# Side-chain changes in a minibinder against peptide deformylase

A loop-borne cysteine is the most distinctive residue of this site on peptide deformylase from the Patescibacteria group. Around it lie glycine-rich loops, hydrophobic side chains and scattered charges, facing a helical binder of 94 residues.

Target sequence: MIVTYPNKLLRQKSTTVKTEEFSSPEIKKLIADMKYWIKKAGGVGLAAVQIGTLKRIILVEIDGNIGAYINPKITKRSLKKIAIEEGCLSVPGKNGYVKRSQKITVKTLNEQGDMIKLDLKNIPSIIFQHEIDHLNGVLFIDKLIKK

Starting binder: DESEEERFDRRQLRRAIRMFRMAEMDDEDKRWILRRARRIVRRMMRRSSSEESRRYLRELLRILNRLQASDDDEEIGRLYRELIRVFRELFGEQ

Predicted structure:
Amino acid sequence: MIVTYPNKLLRQKSTTVKTEEFSSPEIKKLIADMKYWIKKAGGVGLAAVQIGTLKRIILVEIDGNIGAYINPKITKRSLKKIAIEEGCLSVPGKNGYVKRSQKITVKTLNEQGDMIKLDLKNIPSIIFQHEIDHLNGVLFIDKLIKK
Amino acid sequence: DESEEERFDRRQLRRAIRMFRMAEMDDEDKRWILRRARRIVRRMMRRSSSEESRRYLRELLRILNRLQASDDDEEIGRLYRELIRVFRELFGEQ
């Protein structure tokens, strides 16, 4: 079940997934639950906190495929920004424009536990930034602009 | 009465339609947008109990498929205007 604003859980910082946890049944179940909810809701991104768990795990659709990303960290951001209308499963009934970095570089573990580096632009860049904000207790409604 | 899931899908479809014509979106982005829009329309079709709504949704899907296949700017412009018209008719929006 999707956690919704103004639930205080959405404002908490999610914790790092420890190395010994990567293959645990708990983390595997969490990712499976996240994939169930994102598909059921028709979403393109989801953070674990949105289903009640304060772990630094997100799902993002890239090239038509939903991938799980563990401990994602943005290591580079373009100066150029793009303003896109955003919505969120955890903030029902609200949409608005948010300005985000057009391009980012992300270091992250993938679902197999491999450390990978992603260079993202436009749509995947925006989704990743939105989902990483959730891990830091930040909602898109904090960043709305007039457009 | 429109359910929360239906409202979310409608908003996401409208968002996809708006993004398609943004100057910042390249061909890769447009392919993503069209793929996303088609997925949303199919979700709406699976939930729909109204034959009238399904007719509009089939028309939206037809237009989206033609947008995917076209590289003619004049045709894309025409299809986009028709996409907006059908969307507004389906949801009673002005």
């Amino acid at each position: 079940m999707i956690v919704t604003y103004p639930n205080k859980l959405l404002r908490q910082k999610s914790t790092t997934v420890k190395t010994e946890e990567f293959s645990s049944p708990e983390i595997k179940k969490l990712i499976a639950d996240m994939k169930y909810w994102i598909k059921k809701a028709g979403g393109v991104g989801l953070a674990a906190v949105q289903i009640g768990t304060l772990k630094r795990i997100i799902l993002v659709e890239i090239d038509g495929n939903i991938g799980a990303y563990i401990n994602p960290k943005i290591t580079k951001r373009s100066l150029k920004k793009i303003a896109i209308e955003e919505g969120c499963l955890s903030v029902p009934g609200k949409n608005g424009y948010v300005k985000r970095s057009q391009k980012i570089t992300v270091k992250t573990l993938n679902e197999q536990g491999d450390m990978i580096k992603l260079d993202l632009k436009n749509i995947p860049s925006i989704i990743f930034q939105h989902e990483i904000d959730h891990l830091n207790g930040v909602l898109f409604i904090d960043k709305l602009i007039k457009k | 009465d429109e359910s929360e899931e239906e409202r979310f899908d409608r908003r996401q479809l409208r968002r996809a339609i708006r993004m398609f014509r943004m100057a910042e979106m390249d061909d890769e982005d447009k392919r993503w947008i069209l793929r996303r829009a088609r997925r949303i329309v199919r979700r709406m079709m699976r939930r729909s109990s109204s034959e009238e709504s399904r007719r509009y949704l089939r028309e939206l899907l037809r237009i989206l498929n033609r947008l995917q296949a076209s590289d003619d700017d004049e045709e894309i412009g025409r299809l986009y205007r028709e996409l907006i018209r059908v969307f507004r008719e389906l949801f009673g929006e002005q």

All structures and binding outcomes here come from computation, and none from experiment. Each mutant is built on and compared with the parent sequence, the best design up to that point. Changes are always in the binder, and the residues they contact belong to the target.

## E4P, W32M and R36L

Binder Glu4 rests on target Pro92, Trp32 covers Val44, Ile123 and Ile127, and Arg36 lies against Val44 while hydrogen-bonding to the Gly42 backbone. With all three replaced, predicted binding is reduced.

Pro4 makes no lasting contact, Met32 reaches Ile123 and Pro124, and Leu36 only grazes Val44. Binder Arg43 also loses its bond to the target's Lys40 backbone. Thinner packing and lost hydrogen bonds may both contribute.

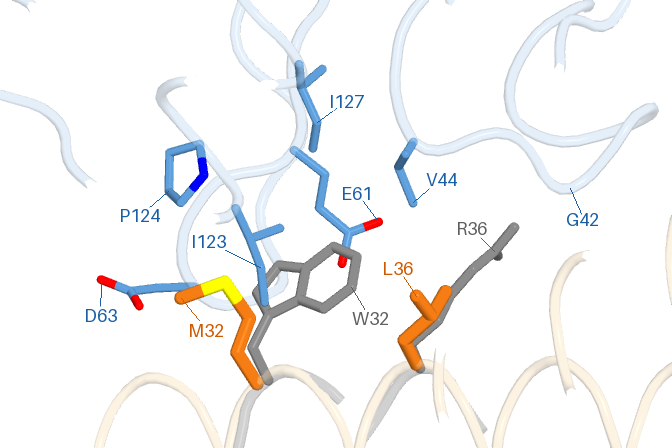
W32M and R36L near target Gly42, Val44 and Ile123, with old side chains gray, new ones orange and target residues blue. Throughout, dashed lines are the polar contacts of just the one model drawn; some don't hold up in repeat predictions, and the text doesn't count them.

## D29S

Binder Asp29, early in helix 2, touches and hydrogen-bonds to target Asn122. The serine mutant underperforms badly in silico and cannot be placed reliably. Serine is shorter and uncharged, so it may fail to sustain that bond.

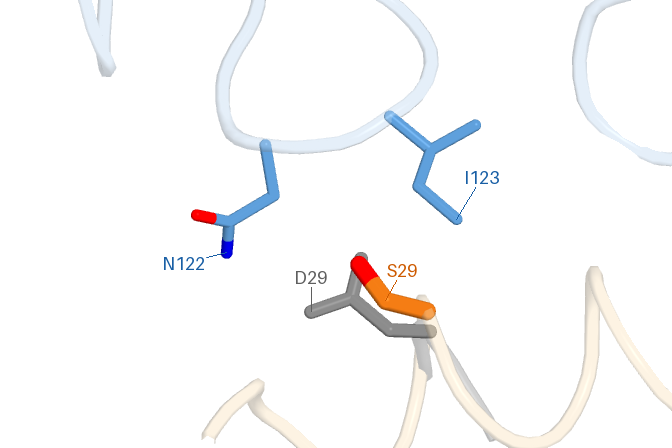
D29S beside target Asn122 and Ile123.

## W32M

Here binder Trp32, which spans target Val44, Ile123 and Ile127, is changed alone. Predicted affinity falls steeply, with no dependable binding geometry. A flexible methionine probably cannot cover this hydrophobic patch as a broad indole does. The contacts do not explain why the earlier mutant containing W32M suffers less.

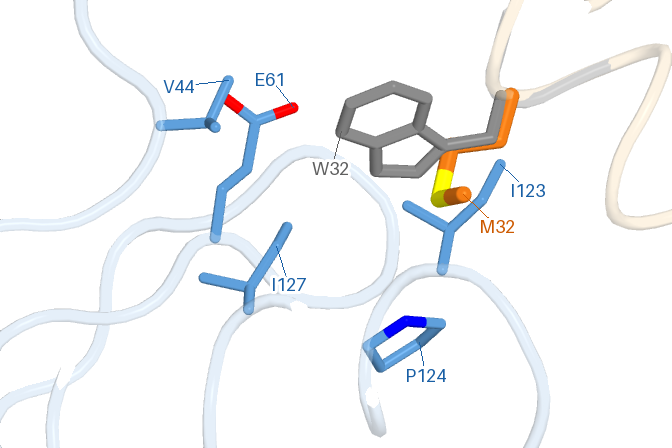
W32M overlaid on the parent pose, with target Val44, Ile123 and Ile127.

## R15Q, R18L and R36Y

Binder Arg15 bonds to the backbone of target Glu85, Arg18 forms a salt bridge with its side chain, and Arg36 contacts Gly42 and Val44. This mutant is less likely to bind, by the model.

Gln15 keeps the backbone bond, but Leu18 contacts nothing steadily and Tyr36 retains only Val44. Binder Arg11 gains a bond to target Asn95, while Arg43 loses its bond to Lys40. The missing salt bridge is one plausible cost.

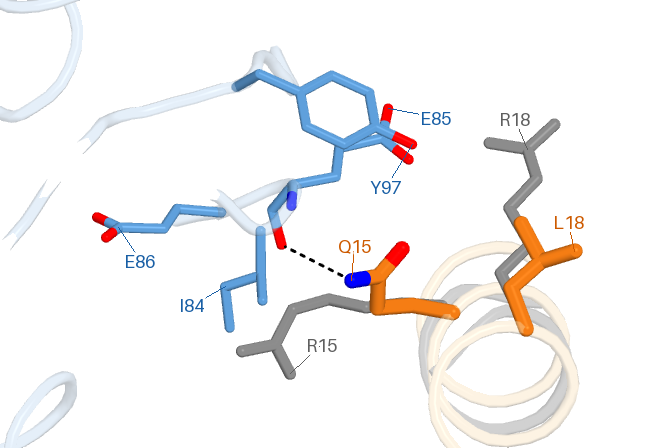
R15Q and R18L near target Glu85, Glu86 and Tyr97.

## D9G, M22K and R39K

Binder Asp9 brushes target Ala41, Met22 sits on Ile84, and Arg39 pairs with Glu61. The modelled interface deteriorates sharply.

Lys39 keeps the salt bridge and adds a bond to the Gly64 backbone. Lys22 trades Ile84 for a bond to the Ala83 backbone, binder Glu24 leaves target Ile82, and Gly9 has no steady partner. Lost packing, or a glycine loosening helix 1, could outweigh the new bonds.

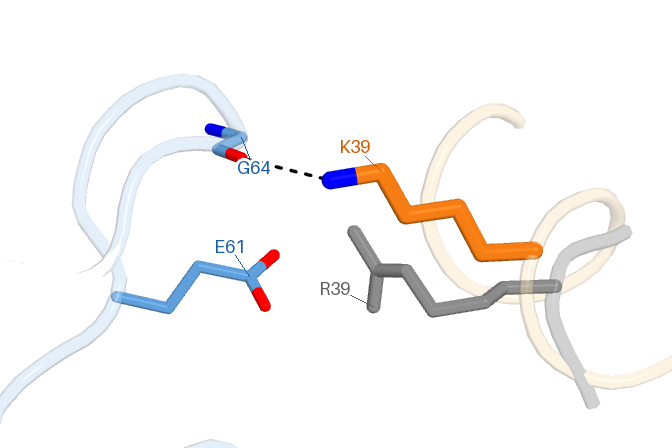
R39K with target Glu61 and Gly64.

## E28R and R46A

Binder Glu28 lies close to the like-charged target Asp63, whereas Arg46 has no regular partner. The mutant outperforms the parent sequence in silico, and both changes are carried forward.

Arg28 forms a salt bridge with Asp63, and Ala46 stays off the interface. Turning repulsion into attraction is the likely reason, although neither change is tested alone.

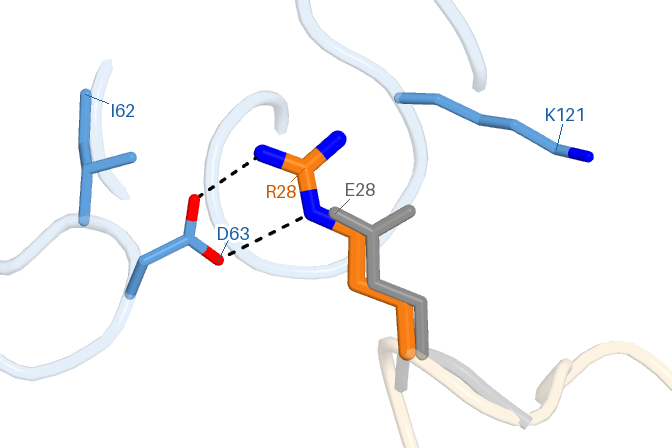
E28R near target Ile62, Asp63 and Lys121.

## D9L, I33V and R35Y

Binder Asp9 has no steady contact in this parent sequence, Ile33 meets target Ile123, and Arg35 lies over Gly64. Predicted binding is greatly reduced, and the model finds no convincing complex. Valine may leave a gap at Ile123, and tyrosine removes a positive charge near an acidic loop, but these effects cannot be separated.

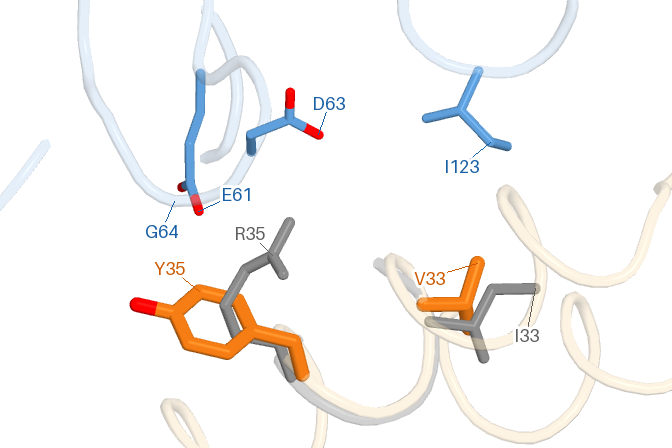
R35Y and I33V with target Asp63, Gly64 and Ile123.

## E4M and M19K

Binder Glu4 touches target Pro92, and Met19 leans on Ile84. By the model, the mutant is far less likely to bind, and its placement is uncertain. A charged lysine plausibly suits the hydrophobic Ile84 poorly, though E4M may share the cost.

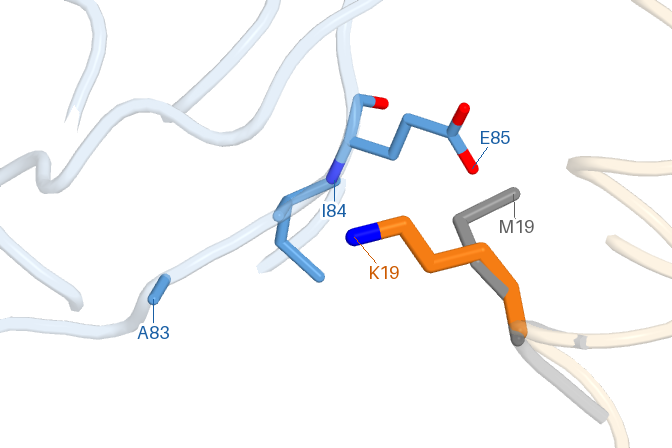
M19K overlaid on the parent pose, with target Ala83, Ile84 and Glu85.

## D26W, W32N and R39L

Binder Asp26 and Arg39 form salt bridges with target Lys121 and Glu61, respectively, while Trp32 covers Val44 and Ile123. The mutant falls far behind in silico, without a trustworthy pose. The changes remove both the pairing charges and the aromatic cover, and the failure is consistent with that of W32M.

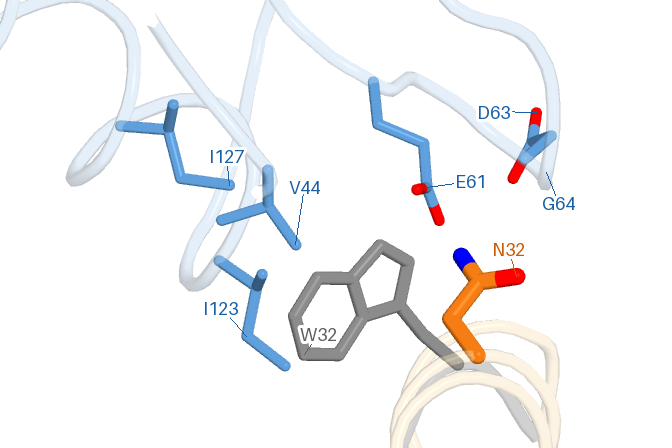
W32N overlaid on the parent pose, with target Val44, Ile123 and Ile127.

## E4Q and E24Y

Binder Glu4 contacts target Pro92; Glu24, in the loop between helices 1 and 2, rests on Ile82 and bonds through its backbone to Asn122. Predicted affinity falls markedly, and no reliable arrangement emerges. Tyrosine could in principle keep a backbone bond, so the contacts offer no clear explanation.

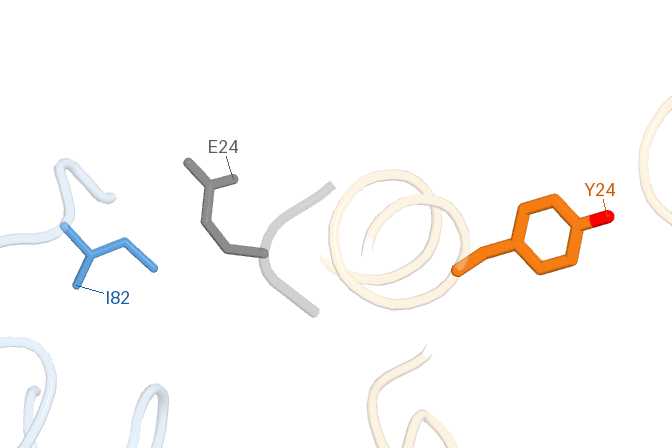
E24Y overlaid on the parent pose, beside target Ile82.

## R18K, M25F and R36H

Binder Arg18 pairs with target Glu85, Met25 touches Ile123, and Arg36 contacts Val44 and the Gly42 backbone. Predicted binding is improved, and this mutant becomes the parent sequence.

Lys18 preserves the salt bridge, and His36 stays on Val44 without the Gly42 bond. Phe25 spreads across Ile82, Asn122 and Ile123, and binder Met19 now reaches target Ile123 too. Fuller packing by the ring probably helps, although M25F is not isolated.

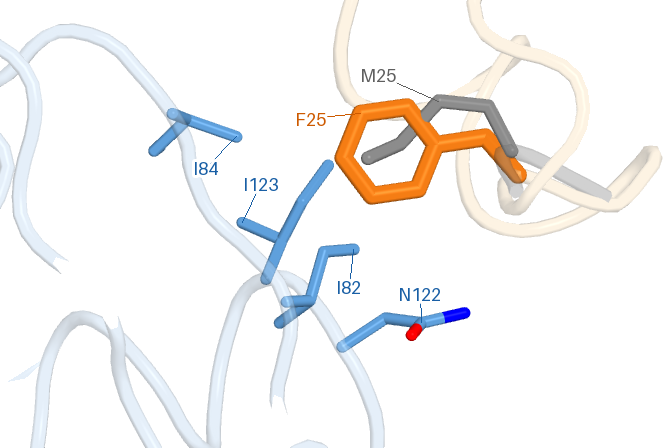
M25F among target Ile82, Ile84, Asn122 and Ile123.

## E24R, D29P and R39K

Binder Glu24 contacts target Ile82 and Asn122, Asp29 bonds to Asn122 and touches Ile123, and Arg39 pairs with Glu61. The modelled interface deteriorates severely, leaving no credible pose. Proline cannot reproduce the aspartate's side-chain bond and may distort helix 2, while the other changes could add to the damage.

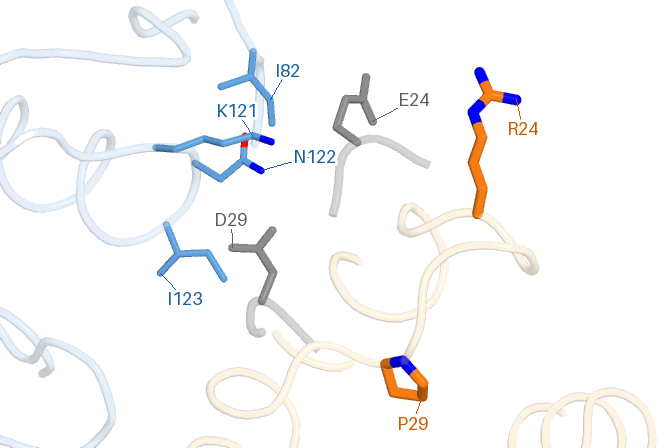
D29P and E24R overlaid on the parent pose, with target Ile82, Lys121 and Asn122.

## D9W and R39G

Binder Asp9 skims target Ala41, and Arg39 holds its salt bridge with Glu61. The mutant underperforms in silico.

Trp9 settles on Ala41 and Gly42, but Gly39 loses contact. Binder Arg43 shifts from target Ala41 and Gly42 to the backbone of target Lys39, and binder Arg11 no longer rests on Gly93. The new packing apparently fails to offset these losses.

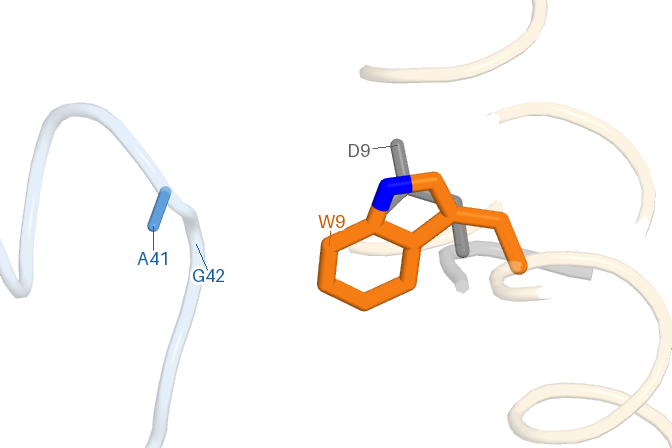
D9W beside target Ala41 and Gly42.

## F8I and D29F

Binder Phe8 lies against target Leu89, and Asp29 engages Asn122 and Ile123. The mutant is much less likely to bind, by the model, which cannot position it with confidence. Phenylalanine offers Asn122 no side-chain hydrogen bond, a loss that fits the other results at position 29, though F8I may contribute.

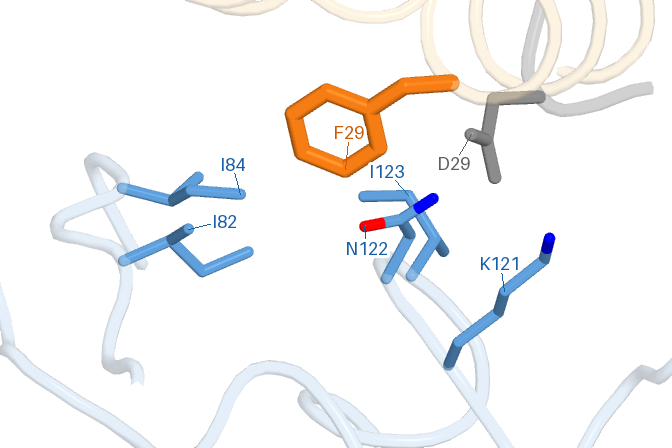
D29F near target Ile82, Asn122 and Ile123.

## R11Q

Binder Arg11 lies along target Gly93 and Asn95 and bonds to the Gly93 backbone. With glutamine, predicted affinity rises, and the change is kept.

Gln11 touches only Asn95. Binder Arg15 gains a bond to target Asn95 and contact with Glu86, while Met19 leaves Ile123. The shorter, neutral side chain may give Arg15 room to settle.

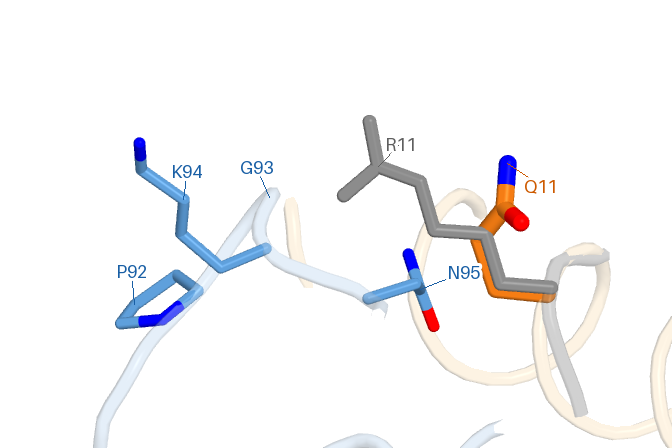
R11Q near target Pro92, Gly93, Lys94 and Asn95.

## L67I

Binder Leu67, in helix 3, makes no steady target contact. Predicted binding is essentially unchanged, so the parent sequence stands. Ile67 also stays clear of the target, which probably explains the tolerance.

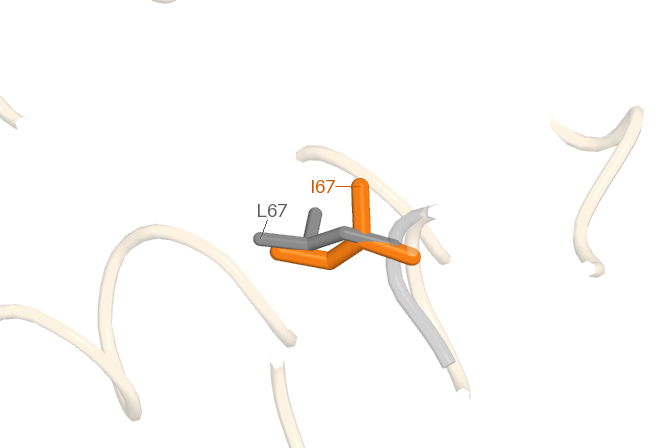
L67I, with no target residue near enough to draw.

## F8Q and M22Q

Binder Phe8 touches target Leu89, and Met22 covers Ile82 and Ile84. The mutant performs about equally in silico and is not adopted.

Gln8 merely brushes Cys88, Leu89 and Pro92, while Gln22 stays on Ile84 and bonds to the Ala83 backbone. Binder Gln11 gains a bond to target Asn95 and Trp32 regains Ile127, but Phe25 leaves Ile82. Gains and losses seem to balance.

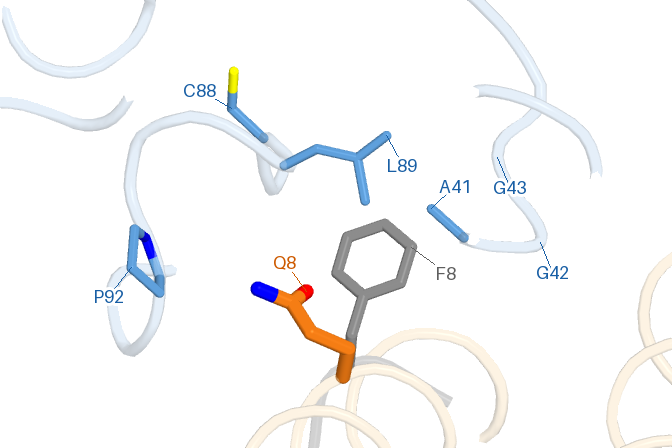
F8Q near target Cys88, Leu89 and Pro92.

## R38M

Binder Arg38, in helix 2, has no lasting partner on the target. Predicted affinity holds roughly level, and the change is not retained. Met38 is likewise out of contact, presumably leaving the interface undisturbed.

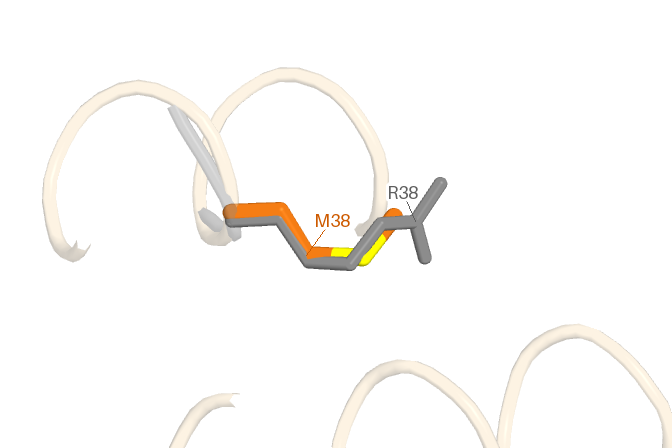
R38M, with no target residue within drawing range.

## The combination of R11Q, R18K, M25F, E28R, R36H and R46A

The best design carries these six changes. It far outperforms the starting binder in silico, and its interface is predicted with confidence.

Final binder: DESEEERFDRQQLRRAIKMFRMAEFDDRDKRWILRHARRIVRRMMARSSSEESRRYLRELLRILNRLQASDDDEEIGRLYRELIRVFRELFGEQ

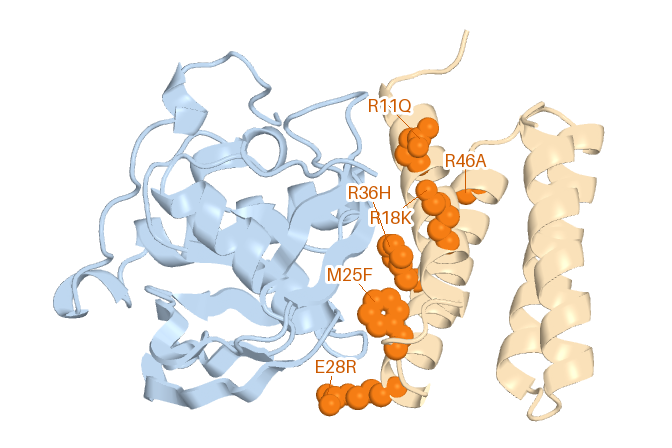
The whole final complex, with the target pale blue, the binder pale orange and changed side chains as orange spheres.

## What the target asks of a binder

The predictions favor hydrophobic cover for target Val44, Ile82, Ile84 and Ile123, supplied by binder Met19, Phe25, Trp32 and Ile33, with His36 also on Val44. Beside this, they favor Asp29 bonded to target Asn122. Trp32 and Asp29 have the firmest support, since a lone change at either sharply reduces predicted binding.

Around this core, the model prefers positive side chains facing acids: binder Lys18 at target Glu85, Arg28 at Asp63 and Arg39 at Glu61. It also favors glutamine over arginine at binder position 11, beside Arg15. Binder positions 38 and 67 tolerate the changes tried, as do 8 and 22 when both become glutamine.

The predictions argue against shrinking binder Trp32, replacing Asp29 or leaving an acid opposite target Asp63. On weaker evidence from combined changes, they also discourage lysine against target Ile84, replacement of binder Glu24, and loss of the positive charge at binder position 18 or 39.